# A nanobody at the strands and loops of a DUF1292 protein

A proline near the amino terminus stood out in the binding site on this DUF1292 domain-containing protein. Its rigid, nonpolar ring lay against side chains from both CDR1 and CDR3 of the starting binder, a nanobody of 112 residues. All structures and changes in binding described here came from computation, with nothing measured.

Target sequence: MDPFNIKTGFGEHEVTLTILPHENGYYKVIYFGGVLGAVRYENDTDLWEVVPPEEVEAGDLPLYQDDLSGDRLKIVLDEETVDEIGEEIEQMINQK

Starting nanobody: EVQLVESGGGLVQAGGSLRLSCVASGIIPSSNFNAWYRQPPGNERDWVATIVDDEIYYADSVKGRFTVSRDNAKNTLYLQMNSLEPEDTATYYCWDLTYEIWGQGTLVTVSS

Folding the sequences together gives this model.
């Protein structure tokens, strides 16, 4: 499956994340050219969860570095954010 | 086997312009998903710009000076760099998100 963008909201703000599907069944989350982490649907919990960093094949891309200027919305892969990312991924996967 | 080849780098005076090209060779990828990165001498590789589904995003340091474009008929990604500064000196790499591959790089040197 090719990479795709998703848009997710944070109050009055909207951010675009680039999702890179991985053959091991997880999705790398890329923000401004850096890897924030990865997410995967877990059948055991029936939830989208953060993939432990040791399981992620980072490849050659840099890890995401915070914007010190403060103009860029800070994104943390907490439960709420991961759930929203997962819903957007499901929408893309289920298109026919 | 897919390879990316960057070209167009060189020596330019501050305030000048350069246009970089990235051409896919081998099996031509159907890529709407490319990025430019750069590596200043002795430093880590920094993100410059990404194009995904015709949406283009730029690093703050280059916004307004650099422009990404793509010619799908030629499988070529371009980076137009204007108002170059010595801090833009780096080896510039293109990257394909689909195949997760890098080009060999093209050196840009901006003299004061």
């Amino acid at each position: 499956m090719d990479p795709f963008n998703i848009k997710t909201g944070f109050g009055e703000h909207e951010v675009t994340l680039t999702i890179l599907p991985h053959e091991n069944g997880y999705y790398k989350v890329i923000y401004f050219g850096g890897v924030l982490g990865a997410v995967r649907y877990e059948n055991d919990t029936d939830l989208w969860e953060v993939v432990p960093p040791e399981e992620v094949e980072a490849g050659d891309l840099p890890l995401y570095q915070d914007d010190l200027s403060g103009d860029r919305l800070k994104i943390v892969l907490d439960e709420e954010t991961v759930d929203e990312i997962g819903e957007e991924i499901e929408q893309m996967i289920n298109q026919k | 086997e897919v390879q990316l080849v960057e070209s167009g780098g060189g020596l330019v005076q501050a305030g000048g312009s350069l246009r970089l090209s990235c051409v896919a060779s081998g099996i031509i990828p159907s890529s709407n998903f490319n990025a430019w990165y750069r590596q200043p001498p002795g430093n880590e590789r920094d993100w410059v710009a990404t194009i995904v589904d015709d949406e283009i995003y730029y690093a703050d340091s280059v916004k307004g000076r650099f422009t990404v474009s793509r010619d799908n008929a030629k499988n070529t990604l371009y980076l137009q760099m204007n108002s170059l500064e010595p801090e833009d000196t780096a080896t510039y790499y293109c990257w394909d998100l689909t195949y997760e591959i890098w080009g060999q790089g093209t050196l840009v040197t901006v003299s004061s």

That proline, target P3, led into a strand carrying F4, N5 and K7, which the binder's CDR2 met along with target T16. CDR3 reached target L20, K28 and L61, while the binder's framework residues Y37, W47 and W102 covered the target loops around G33 and L61. Each candidate was made from the best design so far, called the working design, and compared with it.

## Around the target's proline

The first candidate combined F33->L, V52->L, L97->K and T98->V. Binder F33 had rested against target D2 and P3, V52 against target N5, and both L97 and T98 against the proline. The result was a predicted loss, and the swaps were dropped. No reliable pose emerged. A lysine charge beside the nonpolar ring may have been costly, but its effect could not be separated from the others.

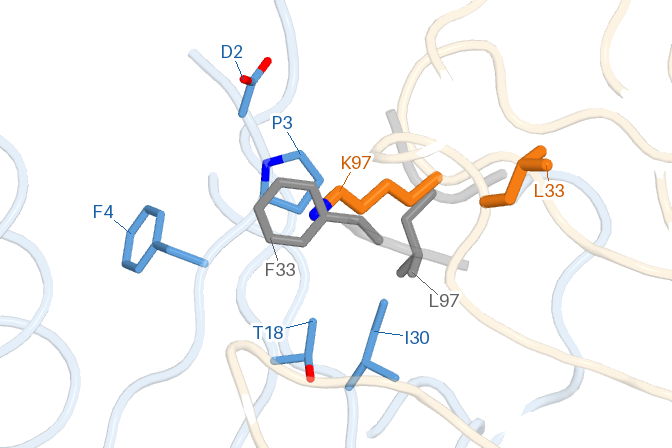
L97->K and F33->L are laid onto the earlier pose, with old side chains gray, new ones orange, and target D2, P3, F4, T18 and I30 blue. Here and below, any dashes link polar atoms that lie close in one sampled model; the text follows the consensus of the predictions, so the two can differ.

Next came F33->I, E55->R and L97->D. Besides replacing two of the proline's neighbors, this changed a glutamate that had hydrogen-bonded to target N5 and formed a salt bridge with target K7. A large predicted loss followed, and the binder could not be placed with confidence. Arginine facing a lysine and aspartate facing a nonpolar surface were both plausible causes.

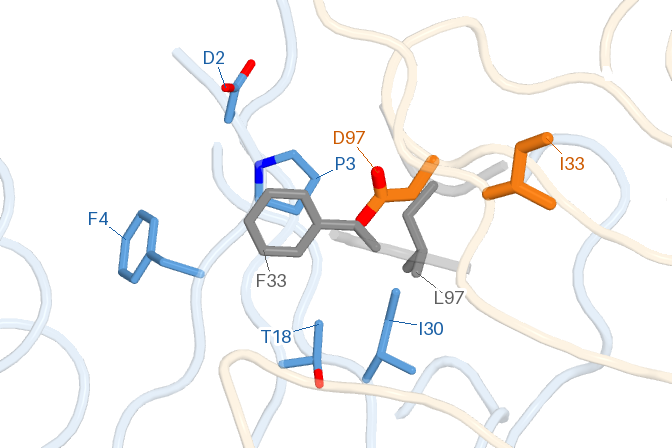
L97->D and F33->I are overlaid on the earlier pose beside target D2, P3, F4 and I30.

F33->H, made alone, changed the ring that lay against target D2 and P3. It brought a predicted gain and entered the working design. Histidine kept the same packing, and binder V52 now also touched target F4. A flat but more polar ring probably suited a spot where the proline adjoined an acidic residue.

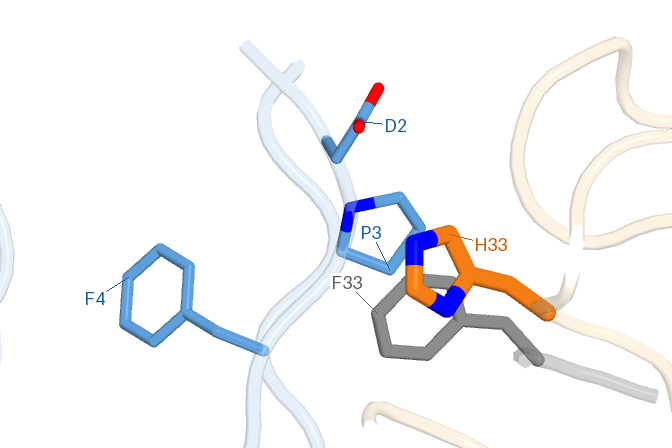
F33->H is shown with target D2, P3 and F4.

In CDR3, L97->M, T98->H and E100->W were tried together. L97 had covered target P3, T98 now only grazed target D2 and P3, and E100 had lain on target L20 while pairing with target K28. The predicted loss was large, leaving no dependable pose. Added bulk and removal of the salt bridge could each have contributed.

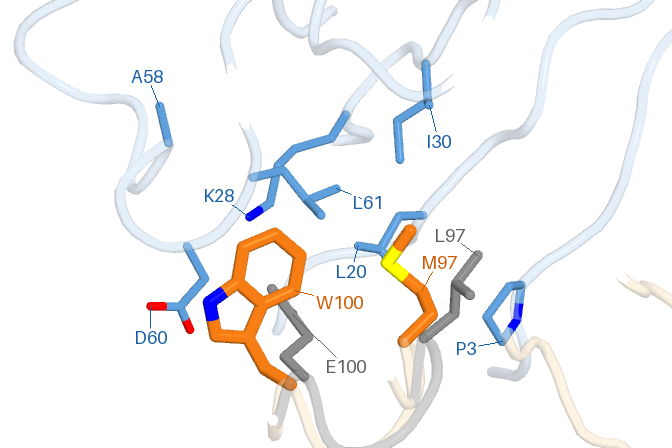
L97->M and E100->W are overlaid on the earlier pose near target P3, L20, K28 and I30.

## CDR2 and the target's strands

D53->E lengthened a binder side chain that had only brushed target P3, F4 and N5. Predicted binding was essentially unchanged, so aspartate stayed. The glutamate found no lasting contact in this setting, which probably explained its lack of effect.

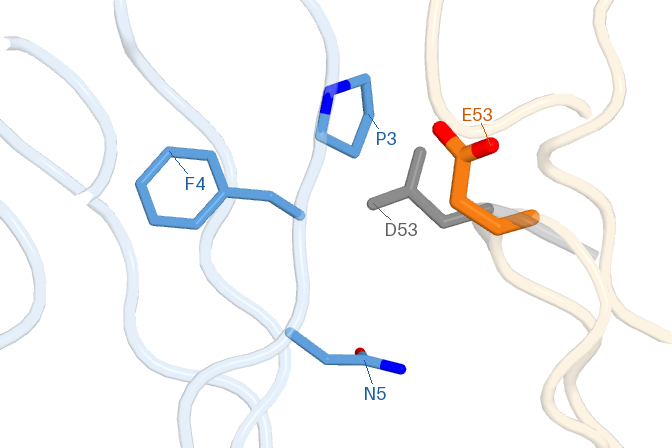
D53->E is shown with target P3, F4 and N5.

Another candidate carried V52->T, E55->H and Y57->Q. In the working design, V52 touched target F4 and N5, E55 engaged target N5 and K7, and Y57 hydrogen-bonded to target T18. The prediction came out about level, and none was kept. T52 hydrogen-bonded to target N5, H55 lay against target T16 and Q57 against target F32, while binder L97 and T98 gained packing on target I30 and P3, respectively. These contacts may have offset the lost ones, including the salt bridge.

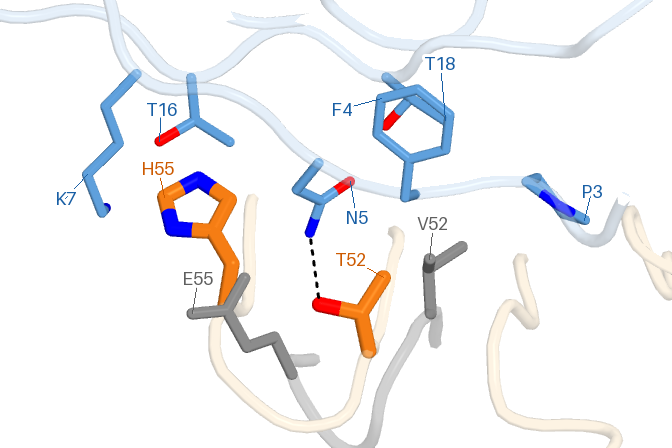
V52->T and E55->H appear beside target F4, N5, K7 and T16.

V52->S, Y57->F and E100->Q replaced the valine on target F4 and N5, the tyrosine bonded to target T18, and the glutamate that met target L20 and K28. Together they gave a predicted gain, and all three were carried forward. S52 hydrogen-bonded to target N5 through both backbone and side chain, F57 settled against target T16 and F32, and Q100 merely skimmed target L20 and D60.

Elsewhere, binder H33 gained a hydrogen bond to the backbone of target P3, E55 moved its hydrogen bond from target N5 to T16, and L97 reached target I30. A small serine may have let CDR2 approach the strand more closely, although no single swap could be credited.

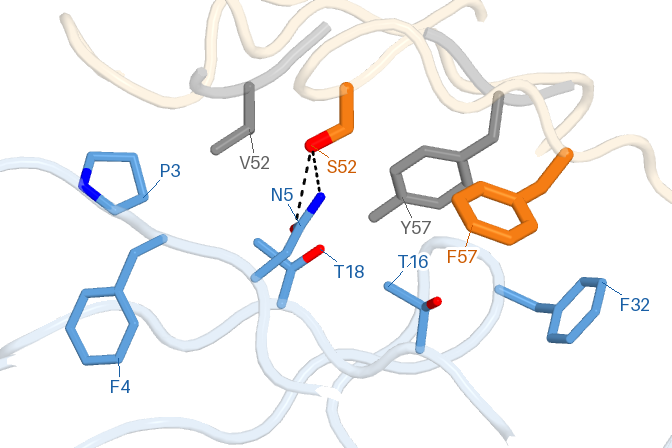
V52->S and Y57->F appear beside target N5, T16, T18 and F32.

## The rim and center of the site

Q100->D altered a binder residue in only faint contact with target L20 and D60. It caused a large predicted loss. The new carboxylate sat close to that of target D60, binder L97 lost its packing on target L20 and I30, and binder W102 came off target L61. Repulsion probably disturbed this flank. The original glutamate had carried the same charge, but its longer side chain had reached target K28.

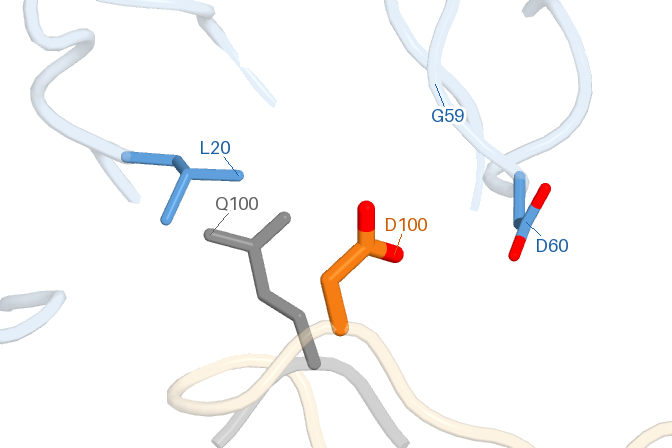
Q100->D is shown with target L20, G59 and D60.

With S52->K, lysine replaced the serine that hydrogen-bonded to target N5. This was a large predicted loss, with no trustworthy placement of the binder. A long, charged side chain probably could not fit where serine had sat so near the strand.

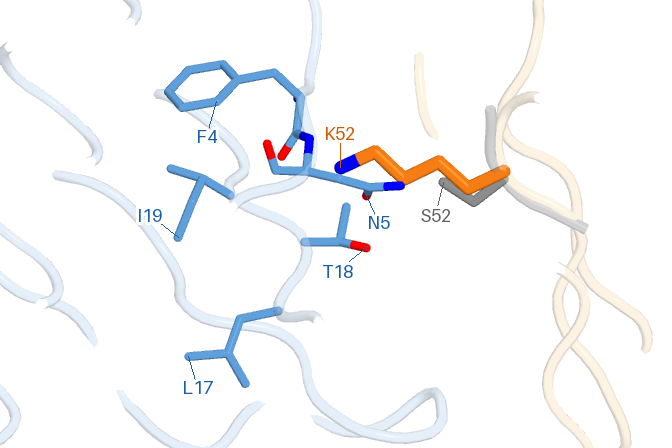
S52->K is overlaid on the earlier pose among target F4, N5, L17, T18 and I19.

D53->S removed the charge from a residue that lightly touched target N5. A predicted loss resulted. Serine made equally faint contact, but neighboring binder S52 lost its backbone hydrogen bond to that asparagine. Position 53 may therefore have influenced the shape of the loop even while contributing little contact itself.

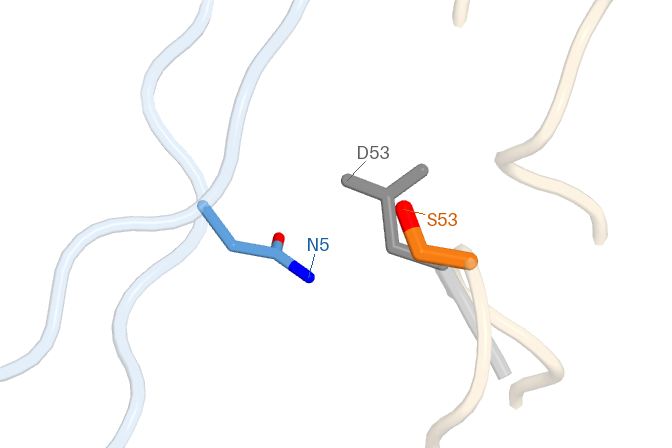
D53->S is shown next to target N5.

L97->W enlarged the binder side chain lying among target P3, L20 and I30. The candidate showed a predicted loss. Tryptophan kept those partners and added target L61, yet CDR2 gave up the S52 backbone bond to target N5, the E55 bond to target T16 and the F57 packing on target F32. The larger ring seemed to have gained local contact by shifting the rest of the interface.

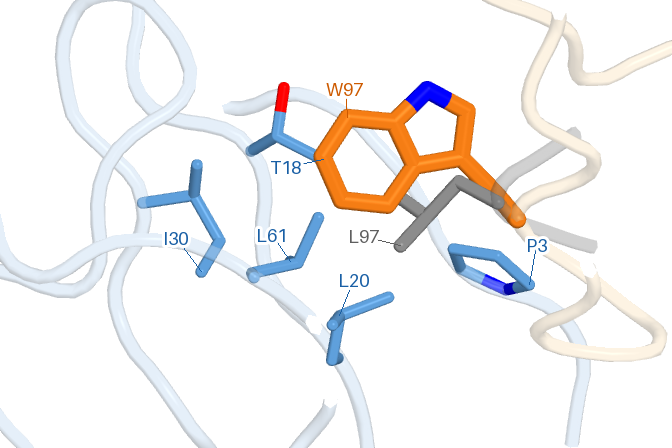
L97->W is shown among target P3, T18, L20, I30 and L61.

## The packing surfaces of CDR2 and CDR3

S52->Y, E55->N, W95->F and T98->I came as a group. S52 had bonded to target N5 and E55 to target K7 and T16, while W95 had rested on target D60 and L61 and T98 on target P3. The group produced a large predicted loss, and its pose was uncertain. Crowding at position 52 would agree with the lysine result, though the salt bridge and part of a broad aromatic surface had also been removed.

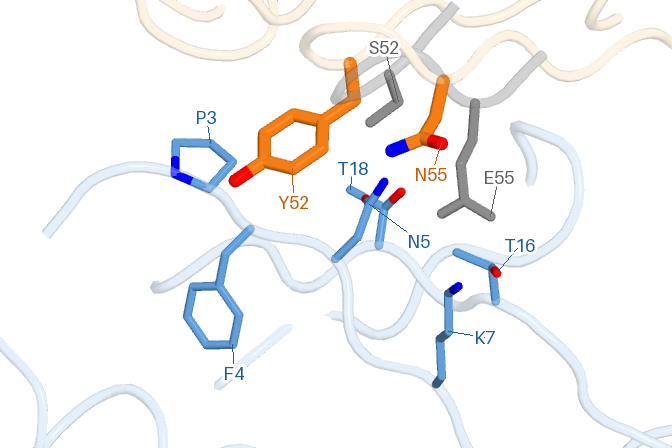
S52->Y and E55->N appear with target F4, N5, K7 and T16.

F57->R exchanged the ring that lay against target T16 and F32 for a flexible cation. The predicted loss was large, and no convincing complex was obtained. Tyrosine, phenylalanine and glutamine had all been accommodated here, suggesting that this patch preferred a neutral partner. Target K7 may also have made a positive charge unwelcome on this side of CDR2.

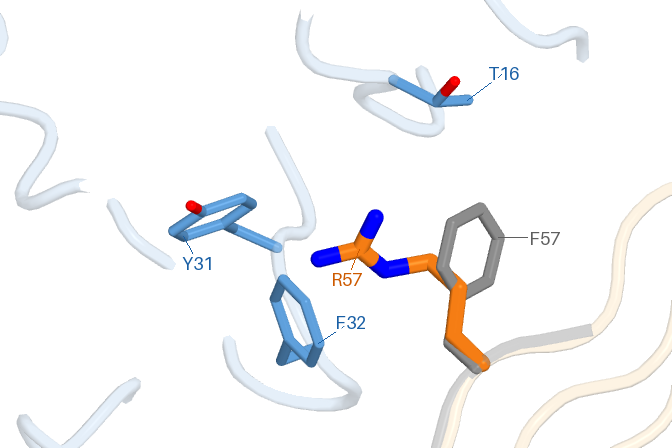
F57->R is overlaid on the earlier pose beside target T16, Y31 and F32.

The next candidate joined E55->G, F57->E, W95->P and T98->V. In the target, E55 had engaged K7 and T16, F57 had covered T16 and F32, W95 had met D60 and L61, and T98 had touched P3. The outcome was a large predicted loss without a settled pose. Stripping away aromatic packing and the salt bridge could have accounted for it, and proline might also have distorted the base of CDR3.

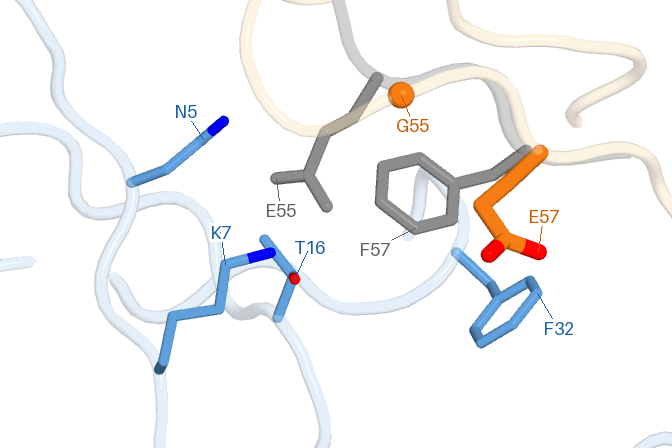
F57->E and E55->G are overlaid on the earlier pose near target N5, K7, T16 and F32.

L97->V shortened the leucine that spanned target P3, L20 and I30. Modest as the chemical change was, it led to a large predicted loss and left the binder's position unresolved. Valine, which branches close to the backbone, probably could not reach across the patch. Taken with the tryptophan result, this suggested that size and shape mattered as well as nonpolar character.

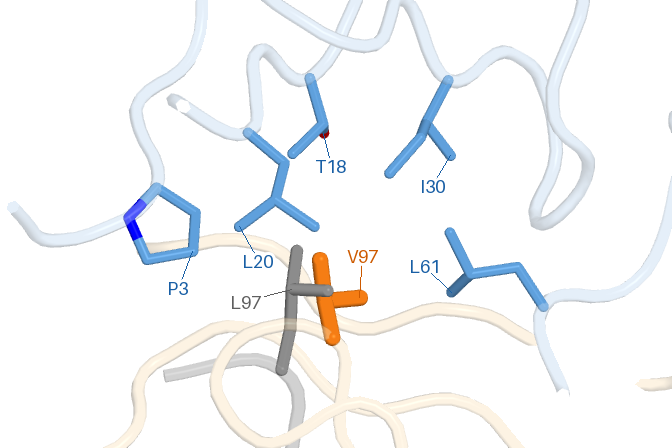
L97->V is overlaid on the earlier pose among target P3, L20, I30 and L61.

## The CDR2 turn beside the target's asparagine

D53->E was tried on the working design that now held S52, F57 and Q100, where the aspartate only grazed target N5. It delivered a large predicted gain and was kept. Glutamate lay against that asparagine and hydrogen-bonded to its backbone. The same swap had earlier made no difference, so the extra methylene apparently became useful only once the intervening swaps had positioned the loop.

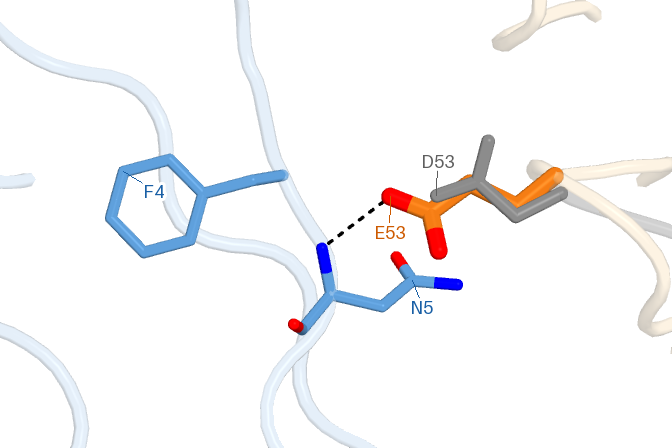
D53->E is shown with target F4 and N5.

P29->S, D54->G, I56->T and Y58->H involved peripheral binder residues. The first three had no persistent target contact, and Y58 only brushed target F32 and R72. The set yielded a predicted gain and joined the working design. H58 touched the same residues just as lightly and the others stayed clear, so the contacts did not explain the gain.

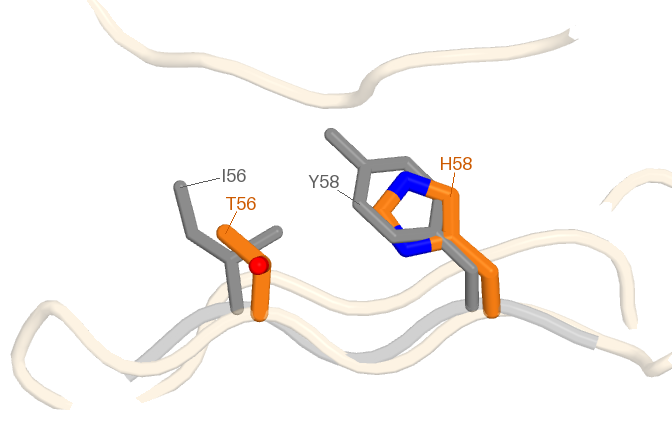
Y58->H and I56->T are shown, with no target residue near enough to be drawn.

S52->N put an amide in place of the hydroxyl that bonded to target N5. A large predicted loss ensued, and serine stayed. Binder N52 kept the backbone bond to target N5, but its side chain bonded to target T18 instead. Binder H33 lost both its bond to the backbone of target P3 and its packing on target F4. Even this moderate increase in size may have displaced CDR1.

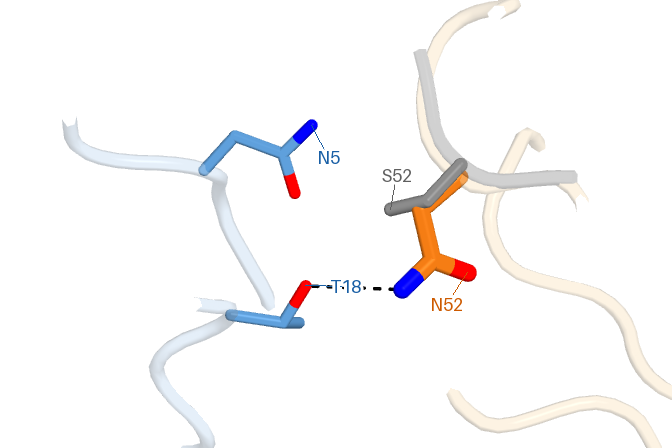
S52->N is shown with target N5 and T18.

E53->D shortened the side chain that lay on target N5 and bonded to its backbone. The swap registered a predicted loss, and glutamate was retained. Aspartate again made only glancing contact with the asparagine. Since the charge was the same, reach was the likely difference.

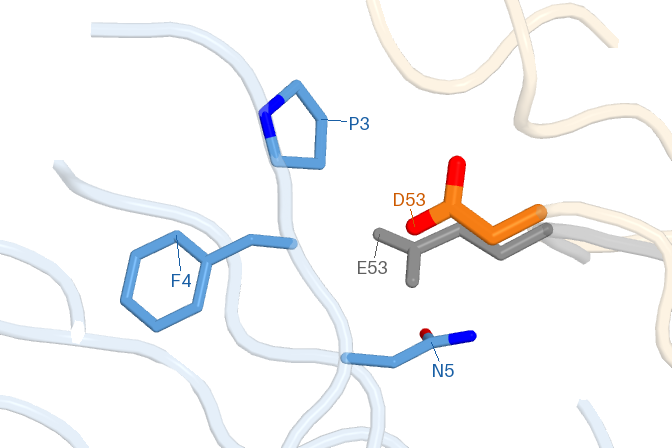
E53->D is shown with target P3, F4 and N5.

## The interface as a whole

The best design carried P29->S, F33->H, V52->S, D53->E, D54->G, I56->T, Y57->F, Y58->H and E100->Q. It represented a large predicted gain over the start, and its interface was modelled with confidence.

Final nanobody: EVQLVESGGGLVQAGGSLRLSCVASGIISSSNHNAWYRQPPGNERDWVATISEGETFHADSVKGRFTVSRDNAKNTLYLQMNSLEPEDTATYYCWDLTYQIWGQGTLVTVSS

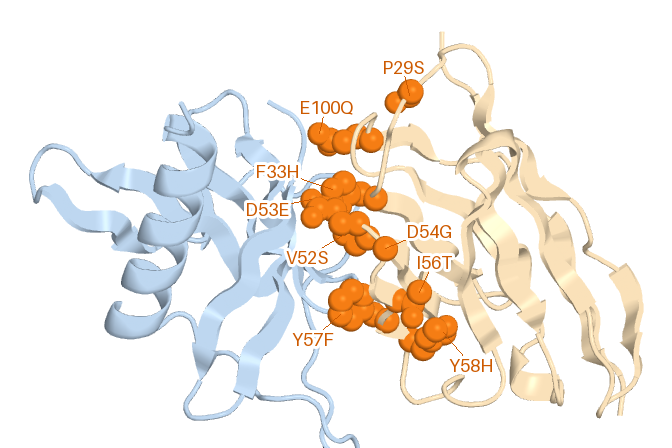
The final complex is shown with the target pale blue, the binder pale orange, and side chains that differ from the start as orange spheres.

The predictions favored a binder that met the target's P3 to N5 segment with closely fitted hydrogen bonds. That meant a polar ring, histidine, at binder position 33, a small serine at 52 and, in that setting, the reach of glutamate at 53. Beside them, E55 paired with target K7 and a neutral F57 covered target T16 and F32. Leucine at 97 best matched the nonpolar patch of target P3, L20 and I30, with T98 alongside the proline. Binder Y37, W47, W95 and W102 supplied aromatic packing on the target loops around G33 and L61, though none was varied alone.

The predictions disfavored larger side chains at binder position 52, shorter ones at 53, charge at 57, departures from leucine at 97, and an aspartate at 100 near target D60. They also argued against adding a contact in one loop at the expense of hydrogen bonds in another.